# Changing a nanobody against CinA

The target is damage-inducible protein CinA from Neisseria gonorrhoeae.

Target sequence: MDALHTIARNLTKKRQTVSCAESCTGGMLAAAFTSVAGSSQWFDQSFVTYSNKAKEYRLGVLPETLLEHGAVSRQTVYEMARGAKAVAQADYAVGISGIAGPGGGESKPVGTVWFGFAFPGGSCEAMRRFDGNRESVRAQAVAFALERLAGLVENGGDAV

Starting nanobody, numbered sequentially along the chain: EVQLQESGGGLVQAGGSLRLSCAASGSISDFILVGWYRQAPGKQREVVAVIIGESFTFYVDSVKGRFTISRDNAKNTVYLQMNSLKPEDTAVYYCNVQRFLGGLYSEWGKGTLVTVSS

Backbone model:
């Protein structure tokens, strides 16, 4: 029932892997993955792409996407997730980009977080606006990402 | 709907300890995020400690090493062990549970006052 153990069990059974690209969460999602004993069987690398230049350079996020839609957008997390999946050669990947605060950005409210999910059957994106201060927004974003990823790995890549 | 009730607050001298409990009216096993938050007079509510899933914990720097969060799904209870308390820890402490599948669901307790005297 726990999301992390659901991810670990399903990926281990299928001999599949996951990666992620994190901006506002700063590596917290990867930390959650590695908190599980035996996680090296299904997690080998991830990317903290805190700047736009890192998103372009590391993950191939298009400069045009960042210019037109901003870093906190459906299009950017779509490219972040696909980029992380491709570079890590993973079966699943999560991209997270958002505005944790205290300051806003891109004419979007504090607490706005976009998620990209890349999986064997395709991809999907989600957006949430979380309440609370910077650390609370970051914690909620990681929890949301884990819950959604657990559903995807359990369903073999169908969107939830 | 889950209702949350905190207990264990009170007046304690600096250096002392308290254990907060948050009893839920129903199962908390499906909540991906459970945690403790606090609000000091004149300040915004801030996160203190959370558990993501069953065992991945996060603490704000000001309480790290002094506070321990735990959850007991069988008893539908979340705990906060607070050691080496400081006057700066004085606040109303709230528990919260959240899940996101099927839409955001977030419930807050009513709070329990902790006062740390110097």
């Amino acid at each position: 029932m726990d999301a992390l153990h659901t991810i670990a069990r399903n990926l281990t059974k299928k001999r599949q892997t996951v990666s992620c690209a994190e901006s506002c969460t700063g590596g917290m999602l990867a930390a959650a993955f590695t908190s599980v004993a035996g996680s090296s069987q299904w997690f080998d690398q991830s990317f903290v792409t805190y700047s736009n230049k890192a998103k372009e350079y590391r993950l191939g996020v298009l400069p045009e996407t960042l210019l037109e839609h901003g870093a906190v957008s459906r299009q950017t997390v779509y490219e972040m997730a696909r980029g992380a999946k491709a570079v890590a050669q993973a079966d699943y990947a999560v991209g997270i980009s958002g505005i944790a605060g205290p300051g806003g950005g891109e004419s979007k409210p504090v607490g706005t977080v976009w998620f990209g999910f890349a999986f064997p059957g395709g991809s999907c994106e989600a957006m949430r606006r979380f309440d609370g201060n910077r650390e609370s927004v970051r914690a909620q974003a990681v929890a949301f990402a884990l819950e959604r990823l657990a559903g995807l790995v359990e369903n073999g890549g169908d969107a939830v | 709907e889950v209702q949350l009730q905190e207990s264990g607050g009170g007046l304690v001298q600096a250096g002392g300890s308290l254990r907060l409990s948050c009893a839920a009216s129903g199962s908390i096993s499906d909540f991906i995020l459970v945690g403790w938050y606090r609000q000091a007079p004149g300040k915004q509510r801030e996160v203190v400690a959370v558990i993501i899933g069953e065992s991945f914990t996060f603490y704000v720097d000001s309480v790290k090493g002094r506070f321990t969060i735990s959850r007991d799904n069988a008893k539908n209870t979340v705990y906060l062990q607070m050691n080496s308390l400081k006057p700066e820890d004085t606040a109303v402490y709230y528990c919260n549970v959240q899940r996101f599948l099927g839409g955001l669901y977030s419930e807050w307790g009513k709070g329990t006052l902790v006062t740390v005297s110097s």

All structures and outcomes here come from computation, not from experiments.

## E54Q/Q98V

Q: Judge the E54Q/Q98V variant: does predicted binding drop?

A: Yes, it drops steeply. In CDR2, Q54 still rests against target D2 but lacks E54's backbone hydrogen bond to it. In CDR3, Q98 hydrogen-bonds to target Q140, whereas the shorter, nonpolar valine makes no lasting contact. Either lost bond could matter, and the starting sequence remains the working design.

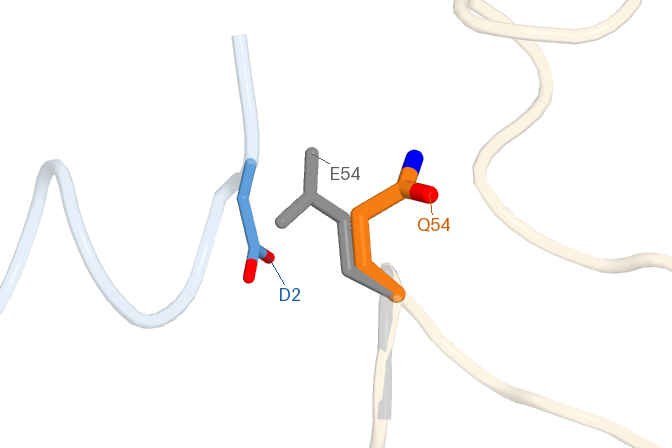
E54Q beside target D2, with the old side chain gray, the new one orange and target residues blue. The close-ups each come from a single predicted structure, whose polar contacts are dashed; a bond that most other predictions lack is treated as absent in the text.

## Q98E/L101R

Q: What's the verdict on Q98E/L101R?

A: Unfavourable, with much weaker predicted binding. In the working design's CDR3, Q98 hydrogen-bonds to target Q140, while L101 lies against target E147 and bonds to it through the backbone. Both positions become charged, but the variant cannot be placed reliably, so contacts do not reveal which change hurts.

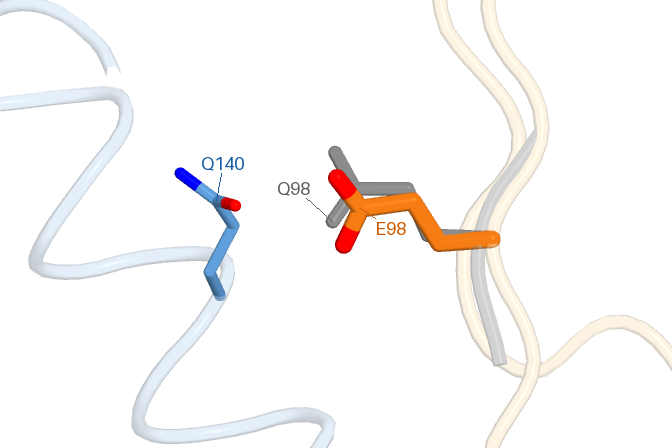
Q98E near target Q140, with the variant overlaid on the earlier design's pose.

## E54L/F100N

Q: Should E54L/F100N be considered a gain-of-binding variant?

A: No, it is predicted to lose heavily. Beforehand, binder E54 meets target D2, and F100 in CDR3 nestles among target F130, A143, F144 and E147. Small, polar asparagine probably suits that largely hydrophobic patch poorly, although leucine at 54 may contribute and the variant's placement is uncertain.

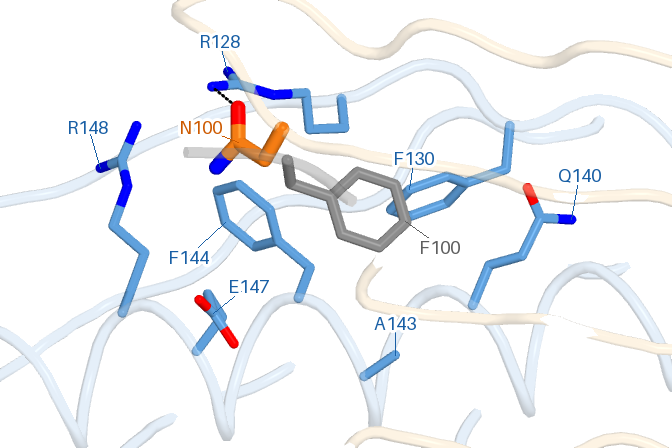
F100N with target residues including F130, A143, F144 and E147.

## G53R

Q: What does G53R do to complex formation?

A: Complex formation is predicted to be strongly disfavoured. G53 in CDR2 only grazes target D2, and with arginine no dependable arrangement emerges. A long, charged side chain may not fit so near the target's N-terminus.

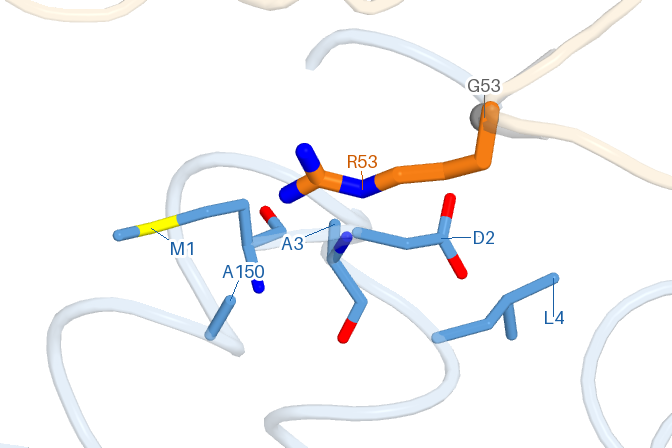
G53R overlaid on the earlier design's pose, near target M1, D2, A3 and L4.

## F58I/L104S

Q: Should I expect F58I/L104S to leave binding intact, or change it?

A: Expect a change for the better, making this the working design. In CDR2, F58 presses against target M28 and E135, whereas the smaller isoleucine just brushes M28 and A139. In CDR3, L104 has no lasting partner, while serine lightly meets target R128. Binder I52 also loses its packing against target A139.

These contacts do not readily explain the gain. Replacing an unengaged hydrophobic side chain with a polar one may help, but neither change is tested alone.

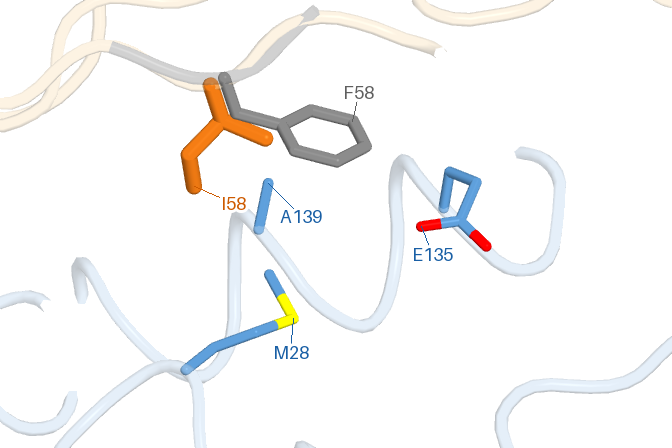
F58I with target M28, E135 and A139.

## F56A

Q: How does F56A affect the thermodynamic favourability of binding?

A: It is predicted to go down sharply. The F56 ring in CDR2 covers A31, A32 and S35 on a target helix. With alanine, the nanobody sits differently, and position 56 only skims target R82 and A86. The ring probably anchors the binder by filling space above those small side chains.

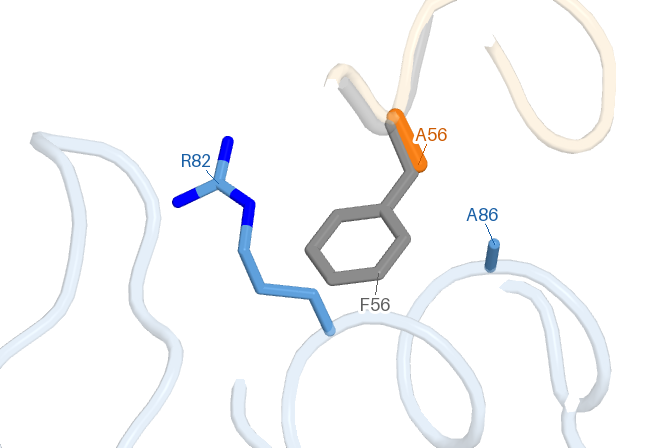
F56A near target R82 and A86, with the old binder overlaid on the new pose.

## I52T

Q: Judge the I52T variant: does predicted binding drop?

A: Yes, by a wide margin. I52 in CDR2 sits against V142 and A143 on another target helix, while the threonine variant has no reliable placement. Threonine keeps the branched shape but is shorter and carries a hydroxyl, probably a poor match for this nonpolar surface.

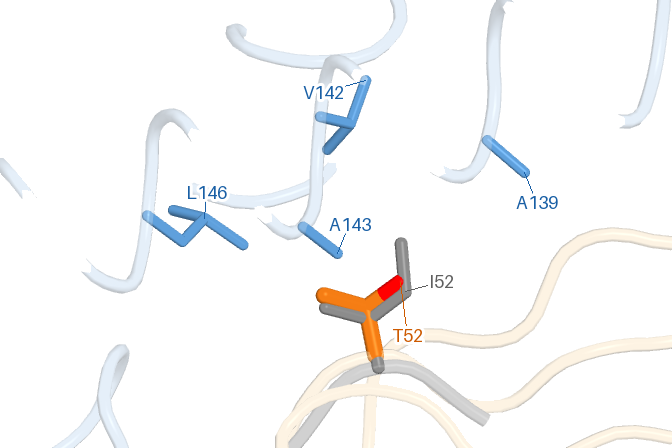
I52T with target A139, V142, A143 and L146.

## L33P

Q: What's the verdict on L33P?

A: Unfavourable, with far weaker computed binding. L33 in CDR1 leans on target Q140 and A143, and with proline the complex is uncertain. Proline has less reach, restricts the backbone and lacks an amide hydrogen, so it may disturb both the contact and the local fold.

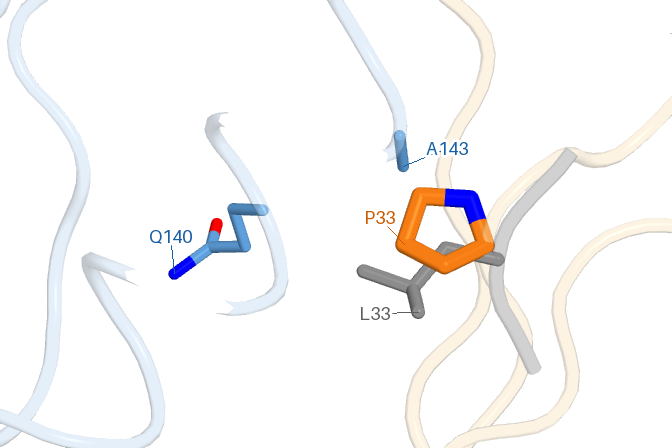
L33P with target Q140 and A143.

## L101P/S104E

Q: Should L101P/S104E be considered a gain-of-binding variant?

A: No, it shows a large predicted loss. Proline cannot donate a backbone hydrogen bond, so it probably breaks the one between binder L101 and target E147. Glutamate at binder position 104 could in principle pair with nearby target R128, but without a trustworthy structure neither idea can be checked.

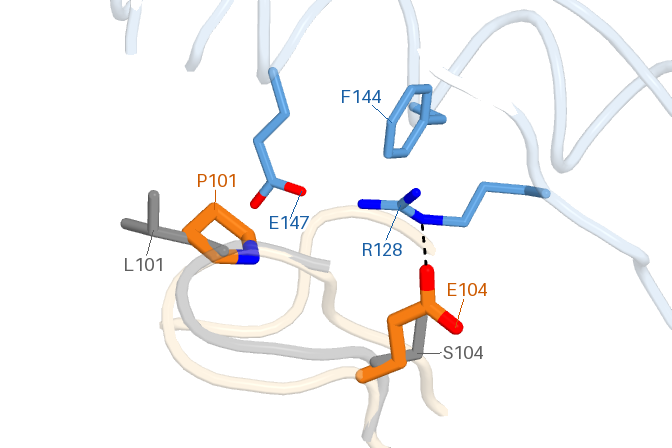
L101P/S104E with target R128, F144 and E147.

## I32Q/Q98R

Q: What does I32Q/Q98R do to complex formation?

A: It is predicted to be heavily disfavoured. I32 in CDR1 normally lies against target A143 and E147, and binder Q98 bonds to target Q140. Glutamine makes the first position polar, and arginine adds length and charge to the second. Either could spoil the fit, but the new contacts cannot be assigned.

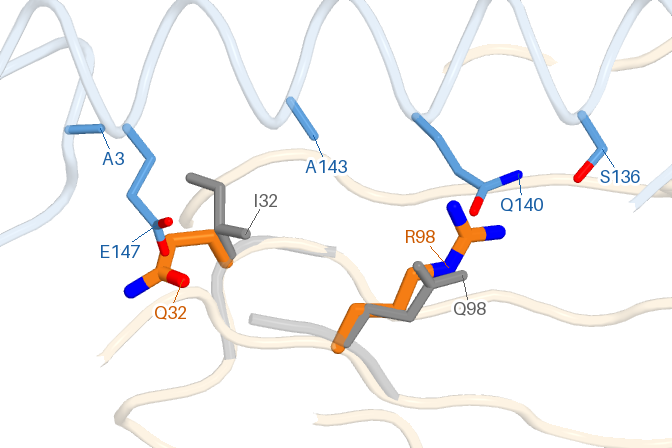
I32Q/Q98R overlaid on the earlier design's pose, near target Q140, A143 and E147.

## I32F

Q: Should I expect I32F to leave binding intact, or change it?

A: Expect a change much for the worse. Where binder I32 fits against target A143 and E147, phenylalanine yields no convincing complex. Hydrophobicity alone seems insufficient here, and the rigid ring may be too bulky.

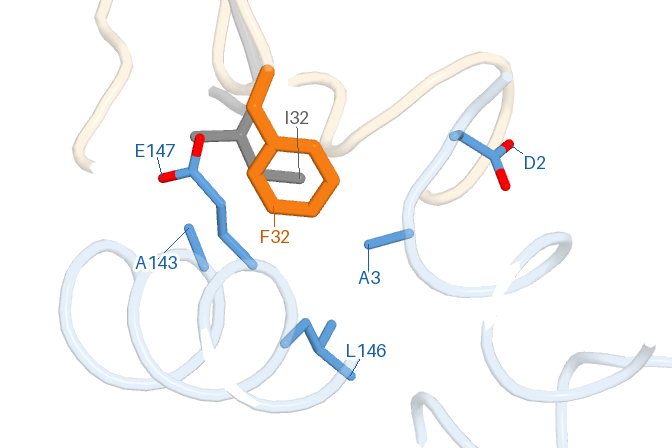
I32F with target D2, A3, A143, L146 and E147.

## G53S

Q: How does G53S affect the thermodynamic favourability of binding?

A: It is predicted to go up, and G53S joins F58I/L104S in the working design. Glycine merely grazes target D2, but serine hydrogen-bonds to the backbone of target A3 and L4 and rests against L4. Binder S29 and F31 gain backbone-to-backbone bonds with target M1, which binder I32 now also contacts.

Binder E54 loses its backbone bond to target D2, but their negative charges also cease to sit close together. Serine seems small enough to fit where arginine may not, while its hydroxyl helps hold the target's N-terminus.

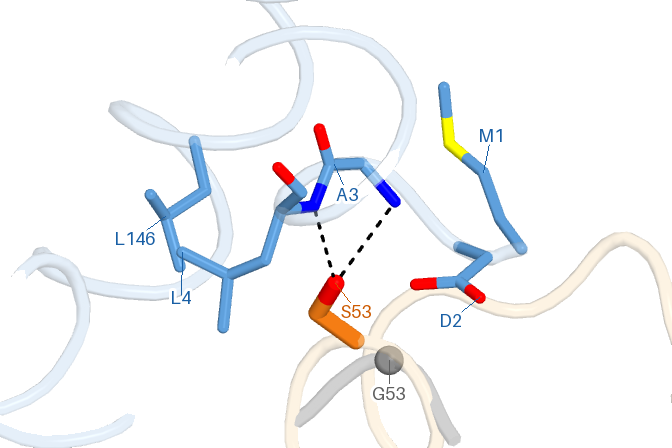
G53S with target M1, D2, A3, L4 and L146.

## I32P/S104P

Q: Judge the I32P/S104P variant: does predicted binding drop?

A: Yes, it drops a long way. Binder P32 keeps contact with target E147 but loses M1 and A143. Binder P104 gives up the hydrogen bond that S104 makes to target R128 in the working design. The backbone bonds to target M1 also vanish, as does binder V47's contact with target S136. A new bond from binder S53 to target D2 apparently cannot compensate.

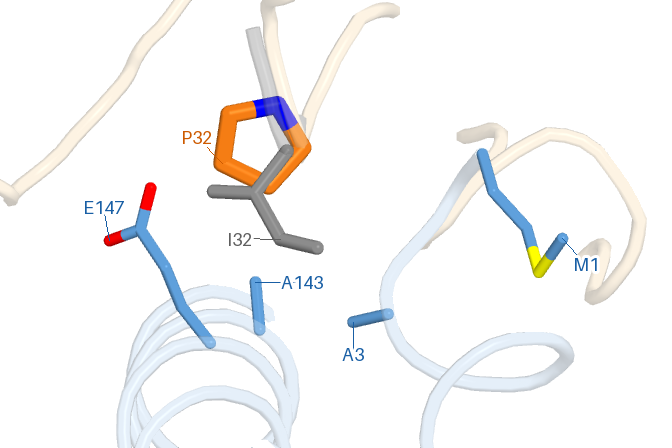
I32P with target M1, A3, A143 and E147.

## F56Y

Q: What's the verdict on F56Y?

A: Neutral: predicted binding is about the same, and the working design keeps F56. Tyrosine covers target A31, A32 and S35 just as phenylalanine does. Taken with F56A, this suggests that the ring matters and the extra hydroxyl adds little.

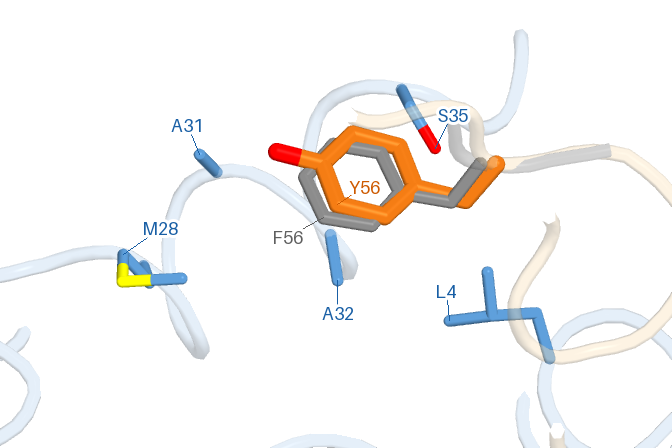
F56Y with target L4, M28, A31, A32 and S35.

## L101Y

Q: Should L101Y be considered a gain-of-binding variant?

A: No, its predicted effect is roughly neutral, so L101 stays. Tyrosine preserves the packing and backbone bond with target E147 and also reaches target V160, without evident benefit. A bond made by the backbone may explain why this side chain can vary.

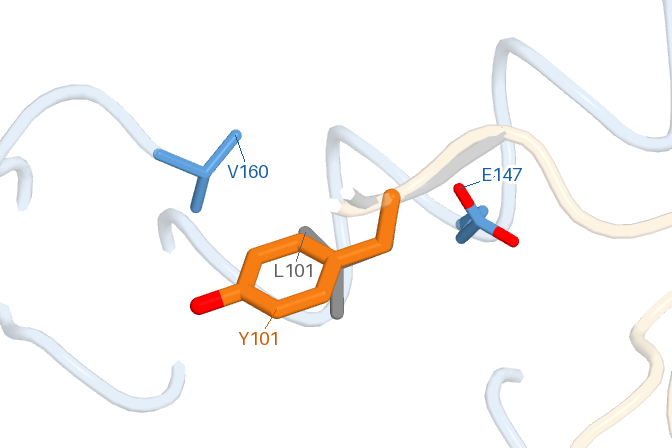
L101Y with target E147 and V160.

## I32L/F56L

Q: What does I32L/F56L do to complex formation?

A: Complex formation is predicted to be strongly disfavoured. Binder L32 keeps target A143 but trades M1 and E147 for D2, A3 and L146. Binder L56 holds target A31 and A32 but misses S35. The backbone bonds to target M1 disappear, although other contacts form, including binder S53 with target D2. Both changes preserve hydrophobicity, so shape probably matters at one or both positions.

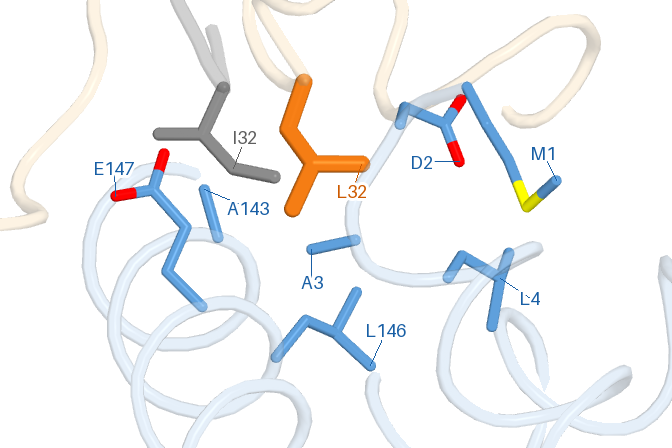
I32L with target residues including M1, D2, A3, A143, L146 and E147.

## I32F/F100V

Q: Should I expect I32F/F100V to leave binding intact, or change it?

A: Expect it to become far worse. The variant has no dependable placement. Phenylalanine at binder position 32 is already damaging alone in an earlier working design, and valine probably cannot span target F130, A143, F144 and E147 as binder F100 does. Their shares of the loss are unknown.

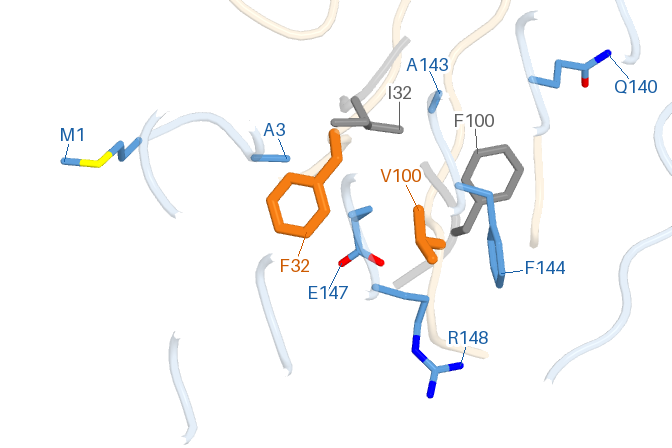
I32F/F100V with target residues including M1, A143, F144 and E147.

## V50A

Q: How does V50A affect the thermodynamic favourability of binding?

A: It is predicted to be essentially unaffected, so V50 stays. This CDR2 valine only brushes target A139, and alanine has no lasting contact. Small adjustments may offset the trimming: binder L33 reaches target A139, binder I58 settles against target M28, and the backbone of framework V47 bonds to target S136.

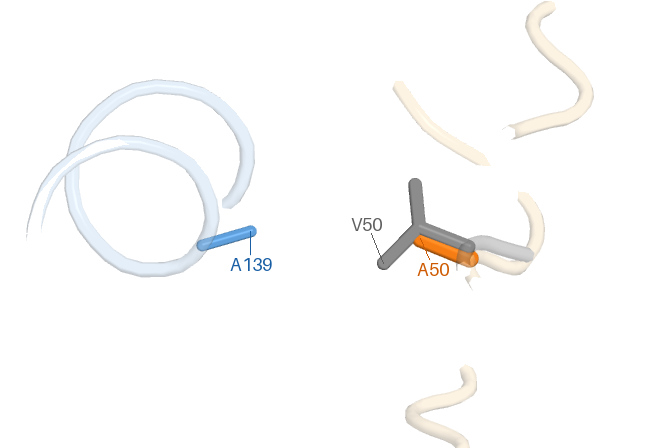
V50A beside target A139.

## The resulting design

The best design carries G53S/F58I/L104S. It is predicted to bind far better than the start, with a confidently modelled interface.

Final sequence: EVQLQESGGGLVQAGGSLRLSCAASGSISDFILVGWYRQAPGKQREVVAVIISESFTIYVDSVKGRFTISRDNAKNTVYLQMNSLKPEDTAVYYCNVQRFLGGSYSEWGKGTLVTVSS

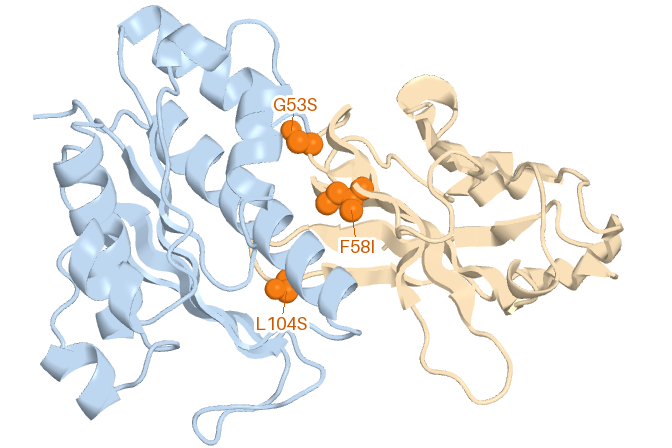
The whole final complex, with the target pale blue, the binder pale orange and side chains that differ from the start as orange spheres.

## What CinA wants from a binder

The predictions favour hydrophobic side chains of the right shape around the target helix bearing A143. Binder I32, L33 and I52 supply branched aliphatic groups, and F100 lays a ring against target F130 and F144. Over target A31, A32 and S35, binder position 56 does best with phenylalanine or tyrosine.

Hydrogen bonds complete the modelled interface. Serine at binder position 53 holds the backbone of target A3 and L4, while the CDR1 backbone pairs with target M1. In CDR3, the Q98 amide, L101 backbone and S104 hydroxyl meet target Q140, E147 and R128, respectively. Binder positions 54, 58, 98, 100 and 104 change only in pairs, so their individual needs are less certain, though I58 and S104 are favoured together.

The predictions tolerate alanine at binder position 50 and tyrosine at 101. They argue against arginine at 53, phenylalanine at 32, threonine at 52, removing the ring at 56 and placing proline in the contacting stretches of CDR1 or, less certainly, CDR3.